Tuning a nanobody against an AraC family regulator

The target is an AraC family transcriptional regulator from Candidatus Methanomassiliicoccus intestinalis, or possibly one domain of it: MKELTDDEKYNAIVNRNKKYDGVFWFCAKASECYCMPSCKARTPMRQNIRYFDTQVEAQAAGYRPCKRCRPDKFISNPDKKWY

The starting binder is a nanobody of 126 residues: EVQLLESGGGLVQAGDSLRLSCAASGRTDSIKTMGWFRQAPGKEREFVAAINLRVGATYYADSVKGRFTISRDNAKNTVYLQMNSLKPEDTAIYYCAADKFYWTGSVIPVSEVDYWGQGTQVTVSS

Structure prediction before any mutation:
Amino acid sequence: MKELTDDEKYNAIVNRNKKYDGVFWFCAKASECYCMPSCKARTPMRQNIRYFDTQVEAQAAGYRPCKRCRPDKFISNPDKKWY
Amino acid sequence: EVQLLESGGGLVQAGDSLRLSCAASGRTDSIKTMGWFRQAPGKEREFVAAINLRVGATYYADSVKGRFTISRDNAKNTVYLQMNSLKPEDTAIYYCAADKFYWTGSVIPVSEVDYWGQGTQVTVSS
Repeated sequence: MKELTDDEKYNAIVNRNKKYDGVFWFCAKASECYCMPSCKARTPMRQNIRYFDTQVEAQAAGYRPCKRCRPDKFISNPDKKWY
Repeated sequence: EVQLLESGGGLVQAGDSLRLSCAASGRTDSIKTMGWFRQAPGKEREFVAAINLRVGATYYADSVKGRFTISRDNAKNTVYLQMNSLKPEDTAIYYCAADKFYWTGSVIPVSEVDYWGQGTQVTVSS
């Protein structure tokens, strides 16, 4: 499986691309929260972003799920039947 | 912003113990992780220990595991480094460090630290 580059992850956040929701997560410097790429909150400056490959990794570091994009309520369906 | 004030350095003999303190002041609500780095003469600054201020996880460089203990007093915005069984190779300037990300347990690069103290000298004579 090809891993996403930092450029690809950043572009997904800037474009709020829902296709990447559930693929990776991120936090902003000084934030208590982690987010999905489609989050409508203000996009952080690129140098202030850290990425997580799993939601568990973000939670283990102490980040809480963002209240706007609710990664804790995200439902991933491989067959894409949710819409 | 954030100021970090170290104290507790000094001259000790090999085998002695020493406790360093680092008090954070200013806008400390943004600080997620605090720790210690050190720089011996002629060497690069190296990671010593860190504590994730939310979950309490601690991390240590291999060279100090079992001898050094990092701890915190959240009421005072202070972290401590208890250094036991000191060796001459522990001689260095010790820098308090603070970061706006929660660290996840790997060796922490100097470039990822957001705030530095001015440093405190620890000298261990044989």

Residues are numbered sequentially along each chain, not by an antibody scheme. The site spans three stretches of the target: Cys27 to Glu32, Asn48 to Arg50, and Ala60 to Arg64. All three binding loops of the nanobody reach it, with CDR3 supplying most of the contacting residues.

Each candidate is made from the best design so far and compared with it. All structures and binding outcomes here are computed predictions, not laboratory observations.

Q: What happens on changing asparagine 52 to tyrosine in CDR2?

A: Predicted binding is far weaker. The binder's Asn52 hydrogen bonds to the backbone of target Ala61, whereas the tyrosine version cannot be placed reliably. A bulky ring may not fit where the short amide does.

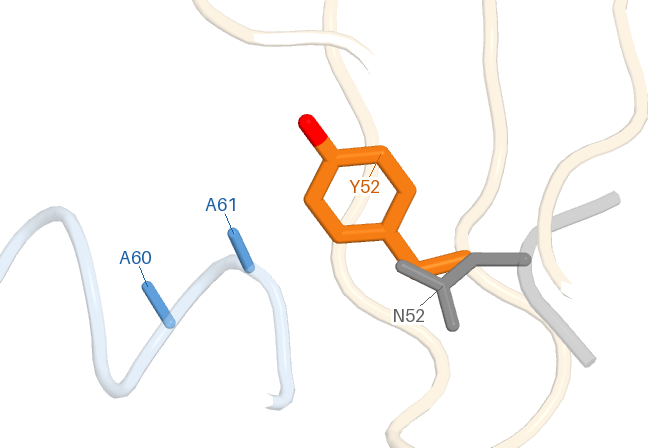
Asparagine 52 to tyrosine, with the old side chain gray, the new one orange, and target Ala60 and Ala61 blue. Here and below, any dashes link polar atoms that lie close in one sampled model; the text counts only contacts that most of the models share.

Q: What about aspartate 114 to serine in CDR3?

A: Predicted affinity falls sharply. The binder's Asp114 rests against target Lys29 and forms a salt bridge with it. Serine is shorter and uncharged, which may explain why no convincing complex emerges.

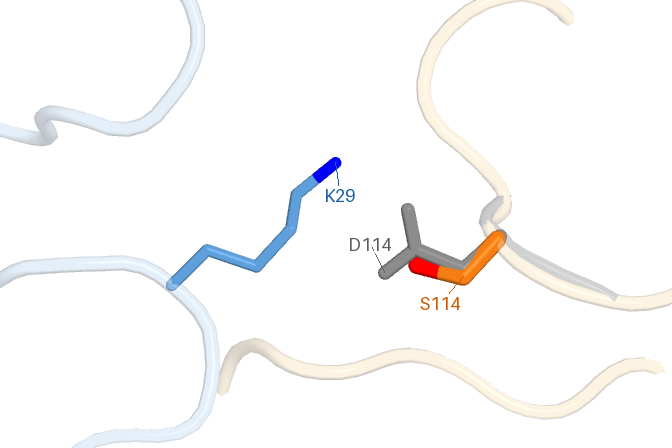
Aspartate 114 to serine, overlaid on the earlier design's pose, with target Lys29.

Q: How does tyrosine 102 to phenylalanine in CDR3 fare?

A: It is predicted to improve binding, and is kept. Removing the hydroxyl costs a hydrogen bond to target Glu32, but the residue still lies against target Ala61, Gly62 and Tyr63 and keeps its backbone hydrogen bond to Tyr63. The ring appears to be the useful part.

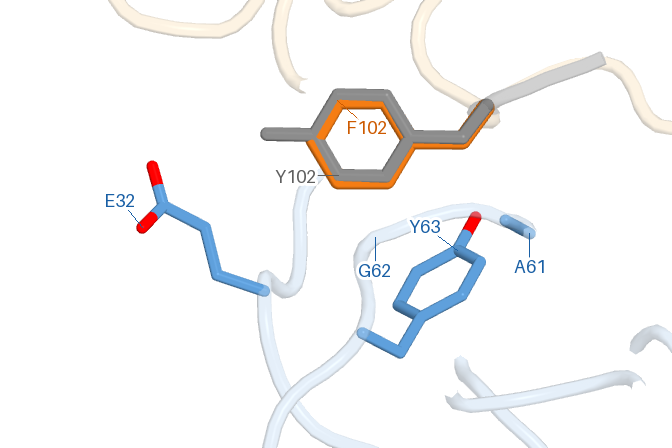
Tyrosine 102 to phenylalanine, with target Glu32, Ala61, Gly62 and Tyr63.

Q: What comes of pairing threonine 33 to alanine in CDR1 with isoleucine 108 to leucine in CDR3?

A: The pair is predicted to be very damaging. Neither original residue has a lasting contact with the target, so contacts do not explain why the binder's placement becomes uncertain.

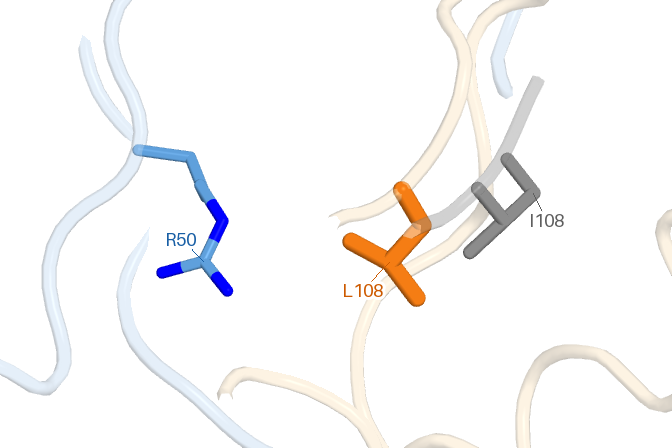
Isoleucine 108 to leucine, with target Arg50.

Q: What does phenylalanine 101 to serine do in CDR3?

A: The candidate is predicted to bind far worse. The binder's Phe101 nestles among target Cys27, Ala28, Lys29, Asn48 and Arg50. Small, polar serine probably cannot cover that surface, and no dependable binding position is found.

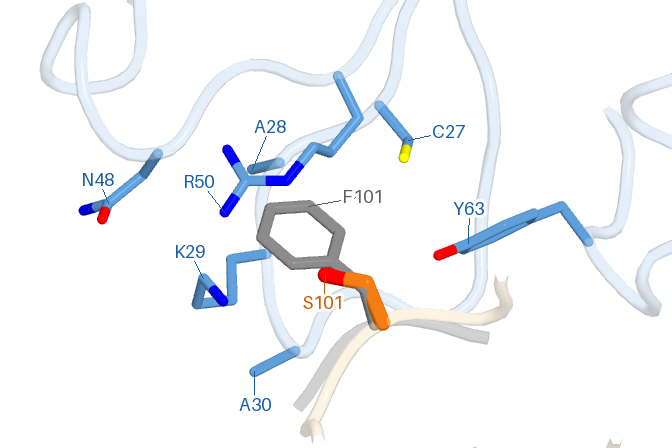
Phenylalanine 101 to serine, with target residues including Cys27, Lys29, Asn48 and Arg50.

Q: How about arginine 54 to lysine with valine 55 to isoleucine, both in CDR2?

A: Predicted binding is much weaker. In the best design so far, Arg54 forms a salt bridge with target Glu32 and a hydrogen bond to the backbone of target Gly62, while Val55 only grazes the site. The candidate has no trustworthy placement. Lysine may lack arginine's reach and hydrogen bonding geometry, but either change could be responsible.

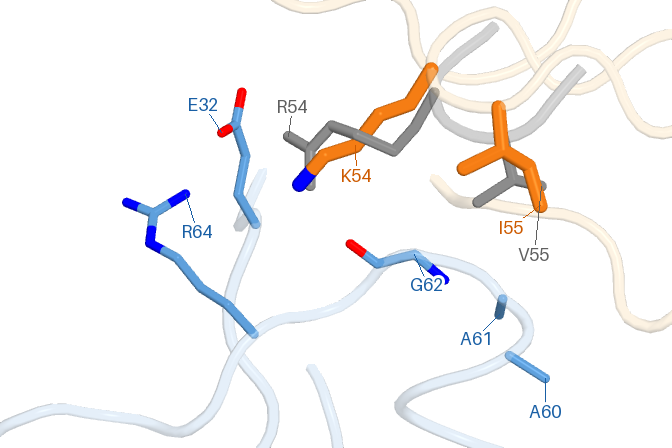
Arginine 54 to lysine and valine 55 to isoleucine, overlaid on the earlier design's pose, with target Glu32, Ala60, Ala61, Gly62 and Arg64.

Q: What follows from aspartate 29 to proline in CDR1 plus lysine 100 to glutamine in CDR3?

A: Predicted affinity rises, and both changes are carried forward. The binder's Pro29 brushes target Glu32, where aspartate made no regular contact. Its Gln100, like the lysine, sits against target Lys29 and Ala30 and shares a backbone hydrogen bond with Ala30. Proline may stiffen its loop, or glutamine may ease repulsion from target Lys29, but their effects cannot be separated.

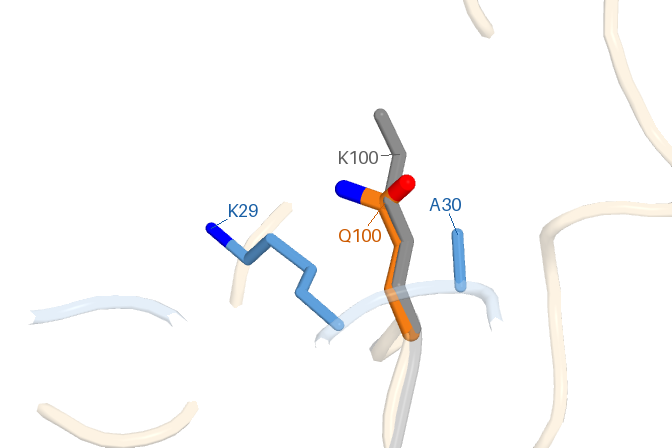
Lysine 100 to glutamine, with target Lys29 and Ala30.

Q: In this new background, what does phenylalanine 102 to tyrosine do?

A: It is predicted to impair binding, so phenylalanine stays. Tyrosine makes the same contacts with target Ala61, Gly62 and Tyr63, without recovering its bond to target Glu32. Both comparisons favor the plain ring, perhaps because the hydroxyl is costly to draw away from water.

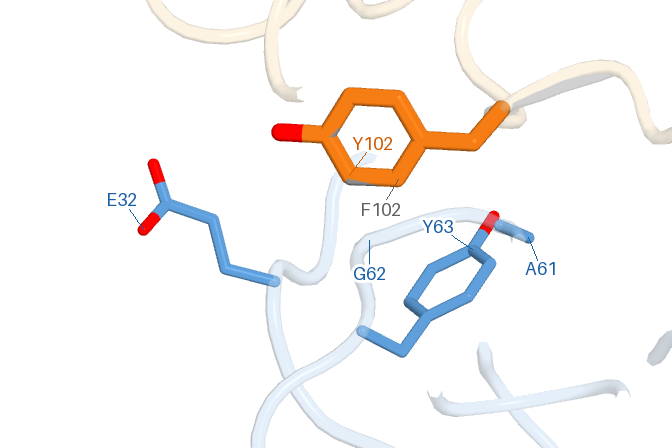
Phenylalanine 102 to tyrosine, with target Glu32, Ala61, Gly62 and Tyr63.

Q: What is the effect of phenylalanine 101 to isoleucine?

A: Predicted affinity falls steeply. Of the ring's partners, isoleucine keeps only target Arg50, and binder Lys32 stops packing against target Ala30. Binder Asp99 and Asp114 gain contacts with target Lys29, apparently without compensating. Being hydrophobic seems insufficient here.

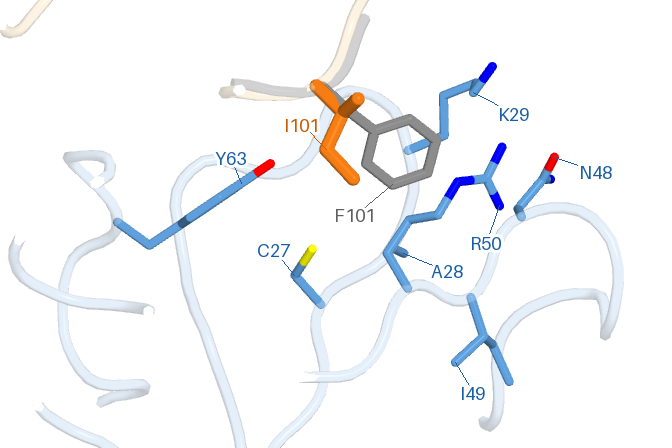
Phenylalanine 101 to isoleucine, with target residues including Cys27, Lys29 and Arg50.

Q: How does phenylalanine 102 to isoleucine fare alongside threonine 104 to valine, also in CDR3?

A: This candidate is predicted to bind much worse. Both original residues lean on target Ala61, and their replacements leave the binding arrangement unresolved. A branched chain may substitute poorly for the flat ring, though losing threonine's hydroxyl could also matter.

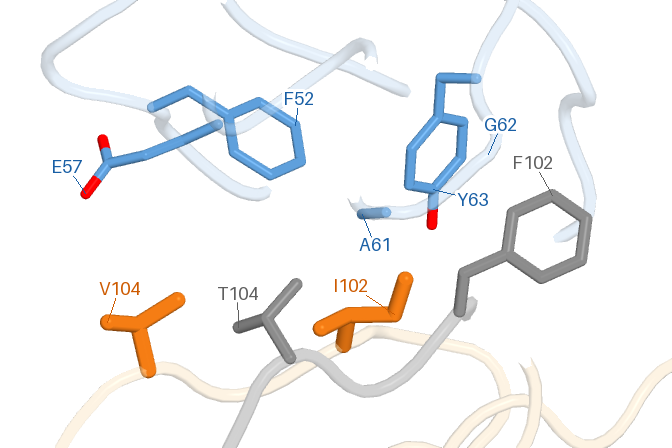
Phenylalanine 102 to isoleucine and threonine 104 to valine, with target Phe52, Glu57, Ala61, Gly62 and Tyr63.

Q: What does phenylalanine 101 to serine do now that the binder carries Pro29 and Gln100?

A: It is again predicted to be highly damaging. This time a complex can be modelled, but serine merely skims target Lys29, Arg50 and Tyr63. Binder Lys32, Gln100 and Thr104 each lose a packing contact, while its Asp99, Glu112 and Asp114 gain contacts with target Lys29. The ring therefore seems to help seat the wider interface.

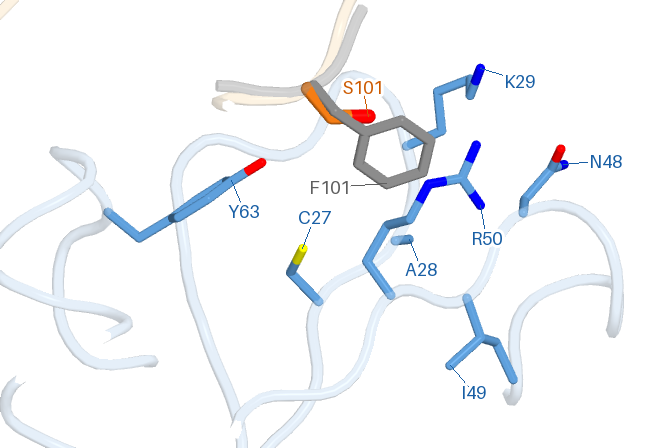
Phenylalanine 101 to serine, with target residues including Lys29, Arg50 and Tyr63.

Q: And phenylalanine 101 to tyrosine?

A: Predicted binding is far weaker. Tyrosine stays against target Cys27, Lys29 and Arg50 and adds a hydrogen bond to the backbone of target Asn48, but loses packing with Ala28 and Asn48. Accommodating the hydroxyl may shift the ring out of a snug fit.

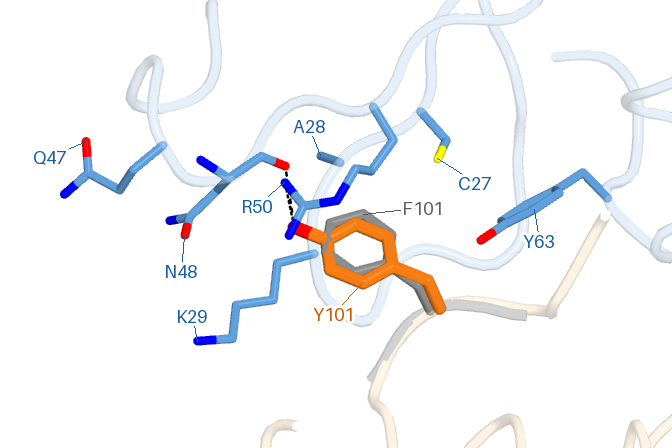
Phenylalanine 101 to tyrosine, with target residues including Ala28, Asn48 and Arg50.

Q: What about phenylalanine 101 to tryptophan?

A: The candidate is predicted to bind worse. Tryptophan retains all of phenylalanine's partners and also reaches target Ile49, but binder Phe102 loses its backbone hydrogen bond to target Tyr63. The larger ring may displace its neighbor, while the preserved packing could explain why the loss is milder than with serine, isoleucine or tyrosine.

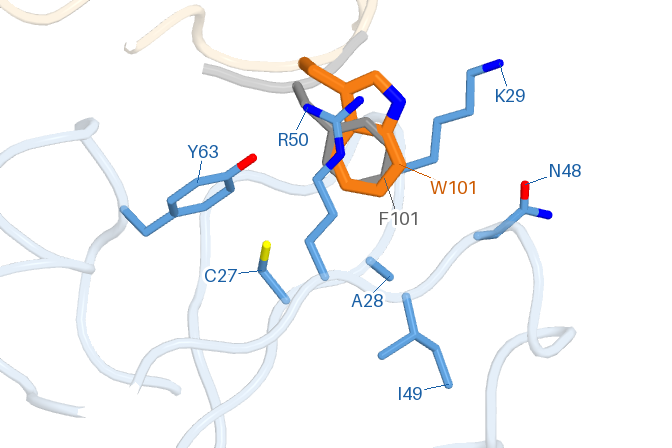
Phenylalanine 101 to tryptophan, with target residues including Ile49, Arg50 and Tyr63.

Q: What happens with arginine 54 to leucine and glutamine 100 to aspartate together?

A: Predicted affinity falls a long way, and no clear docking position remains. Leucine cannot supply arginine's salt bridge to target Glu32 or its hydrogen bond to target Gly62. Aspartate brings a shorter, charged side chain to the spot beside target Lys29 and Ala30. Either could contribute.

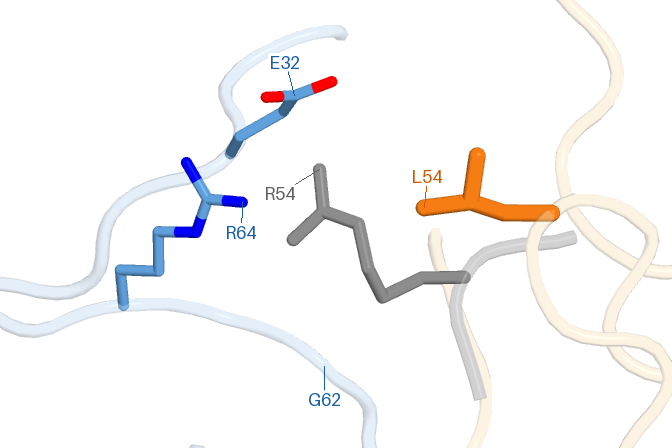
Arginine 54 to leucine, with target Glu32, Gly62 and Arg64.

Q: How does aspartate 99 to isoleucine in CDR3 fare?

A: It is predicted to be advantageous, and is kept. Neither side chain touches the target consistently, so contacts do not account for the gain. An effect on the shape of CDR3 is one possibility.

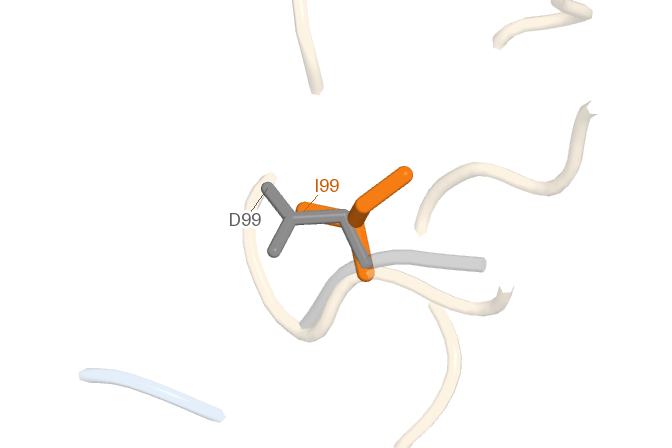
Aspartate 99 to isoleucine, with no target residue close enough to be drawn.

Q: What comes of asparagine 52 to glycine with aspartate 114 to asparagine?

A: The pair is predicted to impair binding severely, leaving the complex poorly defined. Glycine has no side chain to bond with target Ala61, and neutral asparagine cannot form a salt bridge with target Lys29. Both losses fit the earlier single changes, though their shares here are unknown.

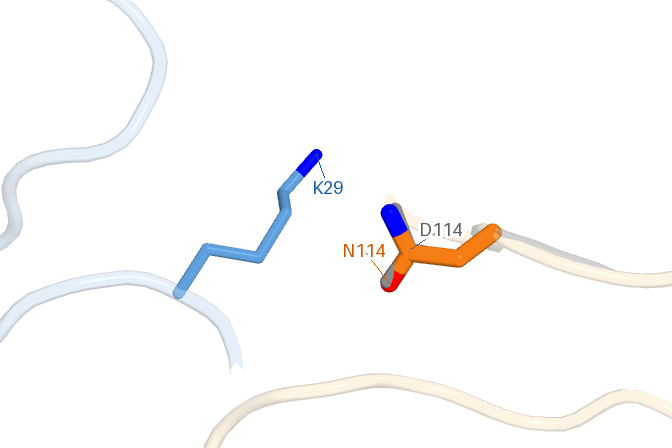
Aspartate 114 to asparagine, overlaid on the earlier design's pose, with target Lys29.

Q: What about asparagine 52 to histidine with glutamine 100 to arginine?

A: Predicted binding is much weaker, with no reliable orientation on the target. Histidine may disrupt the hydrogen bond to target Ala61, and arginine returns a positive charge beside target Lys29. Neither change can be singled out.

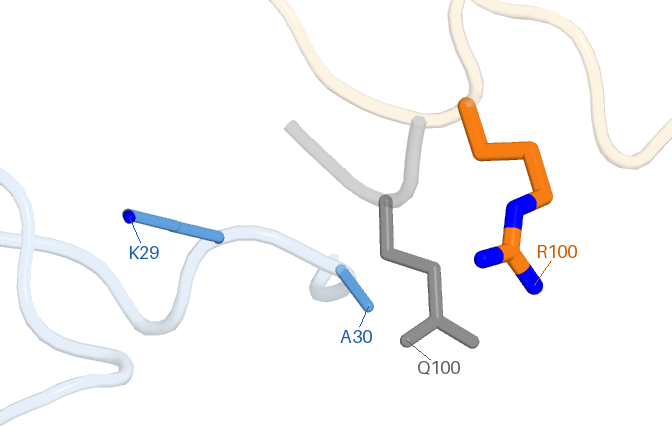
Glutamine 100 to arginine, with target Lys29 and Ala30.

The best design overall combines aspartate 29 to proline, aspartate 99 to isoleucine, lysine 100 to glutamine and tyrosine 102 to phenylalanine. It is predicted to bind far better than the start, and its interface is modelled with confidence.

Its sequence is: EVQLLESGGGLVQAGDSLRLSCAASGRTPSIKTMGWFRQAPGKEREFVAAINLRVGATYYADSVKGRFTISRDNAKNTVYLQMNSLKPEDTAIYYCAAIQFFWTGSVIPVSEVDYWGQGTQVTVSS

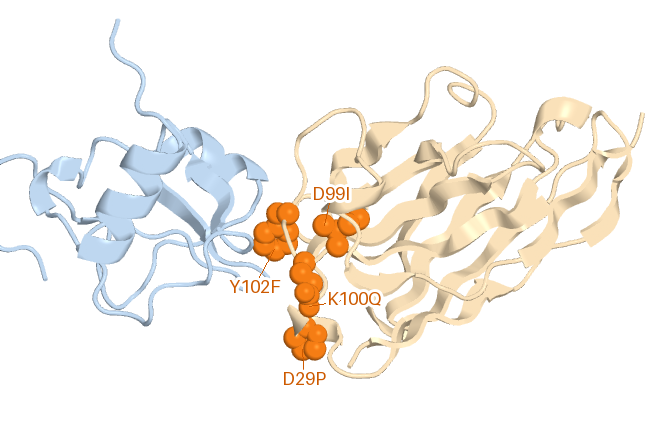
The whole final complex, with the target pale blue, the binder pale orange, and side chains that differ from the start as orange spheres.

For this target, the predictions favor adjacent phenylalanines in CDR3. Binder Phe101 covers the patch around target Cys27, Lys29 and Arg50, and outperforms serine, isoleucine, tyrosine and tryptophan. Binder Phe102 lies along target Ala61 to Tyr63, where it is preferred without a hydroxyl.

Around those rings, the predictions favor a short amide at binder position 52 for the backbone of target Ala61, and a negative charge at 114 for target Lys29. In the final model, binder Lys32 and Arg54 also pair with target Glu32, and binder Glu112 with target Arg50, although none is tested alone. On the binder, isoleucine is preferred to aspartate at 99, while Pro29 and Gln100 are supported only as a pair. The predictions argue against replacing either ring, enlarging position 52 or removing the charge at 114, and against assuming that a conservative change away from the contacts is harmless.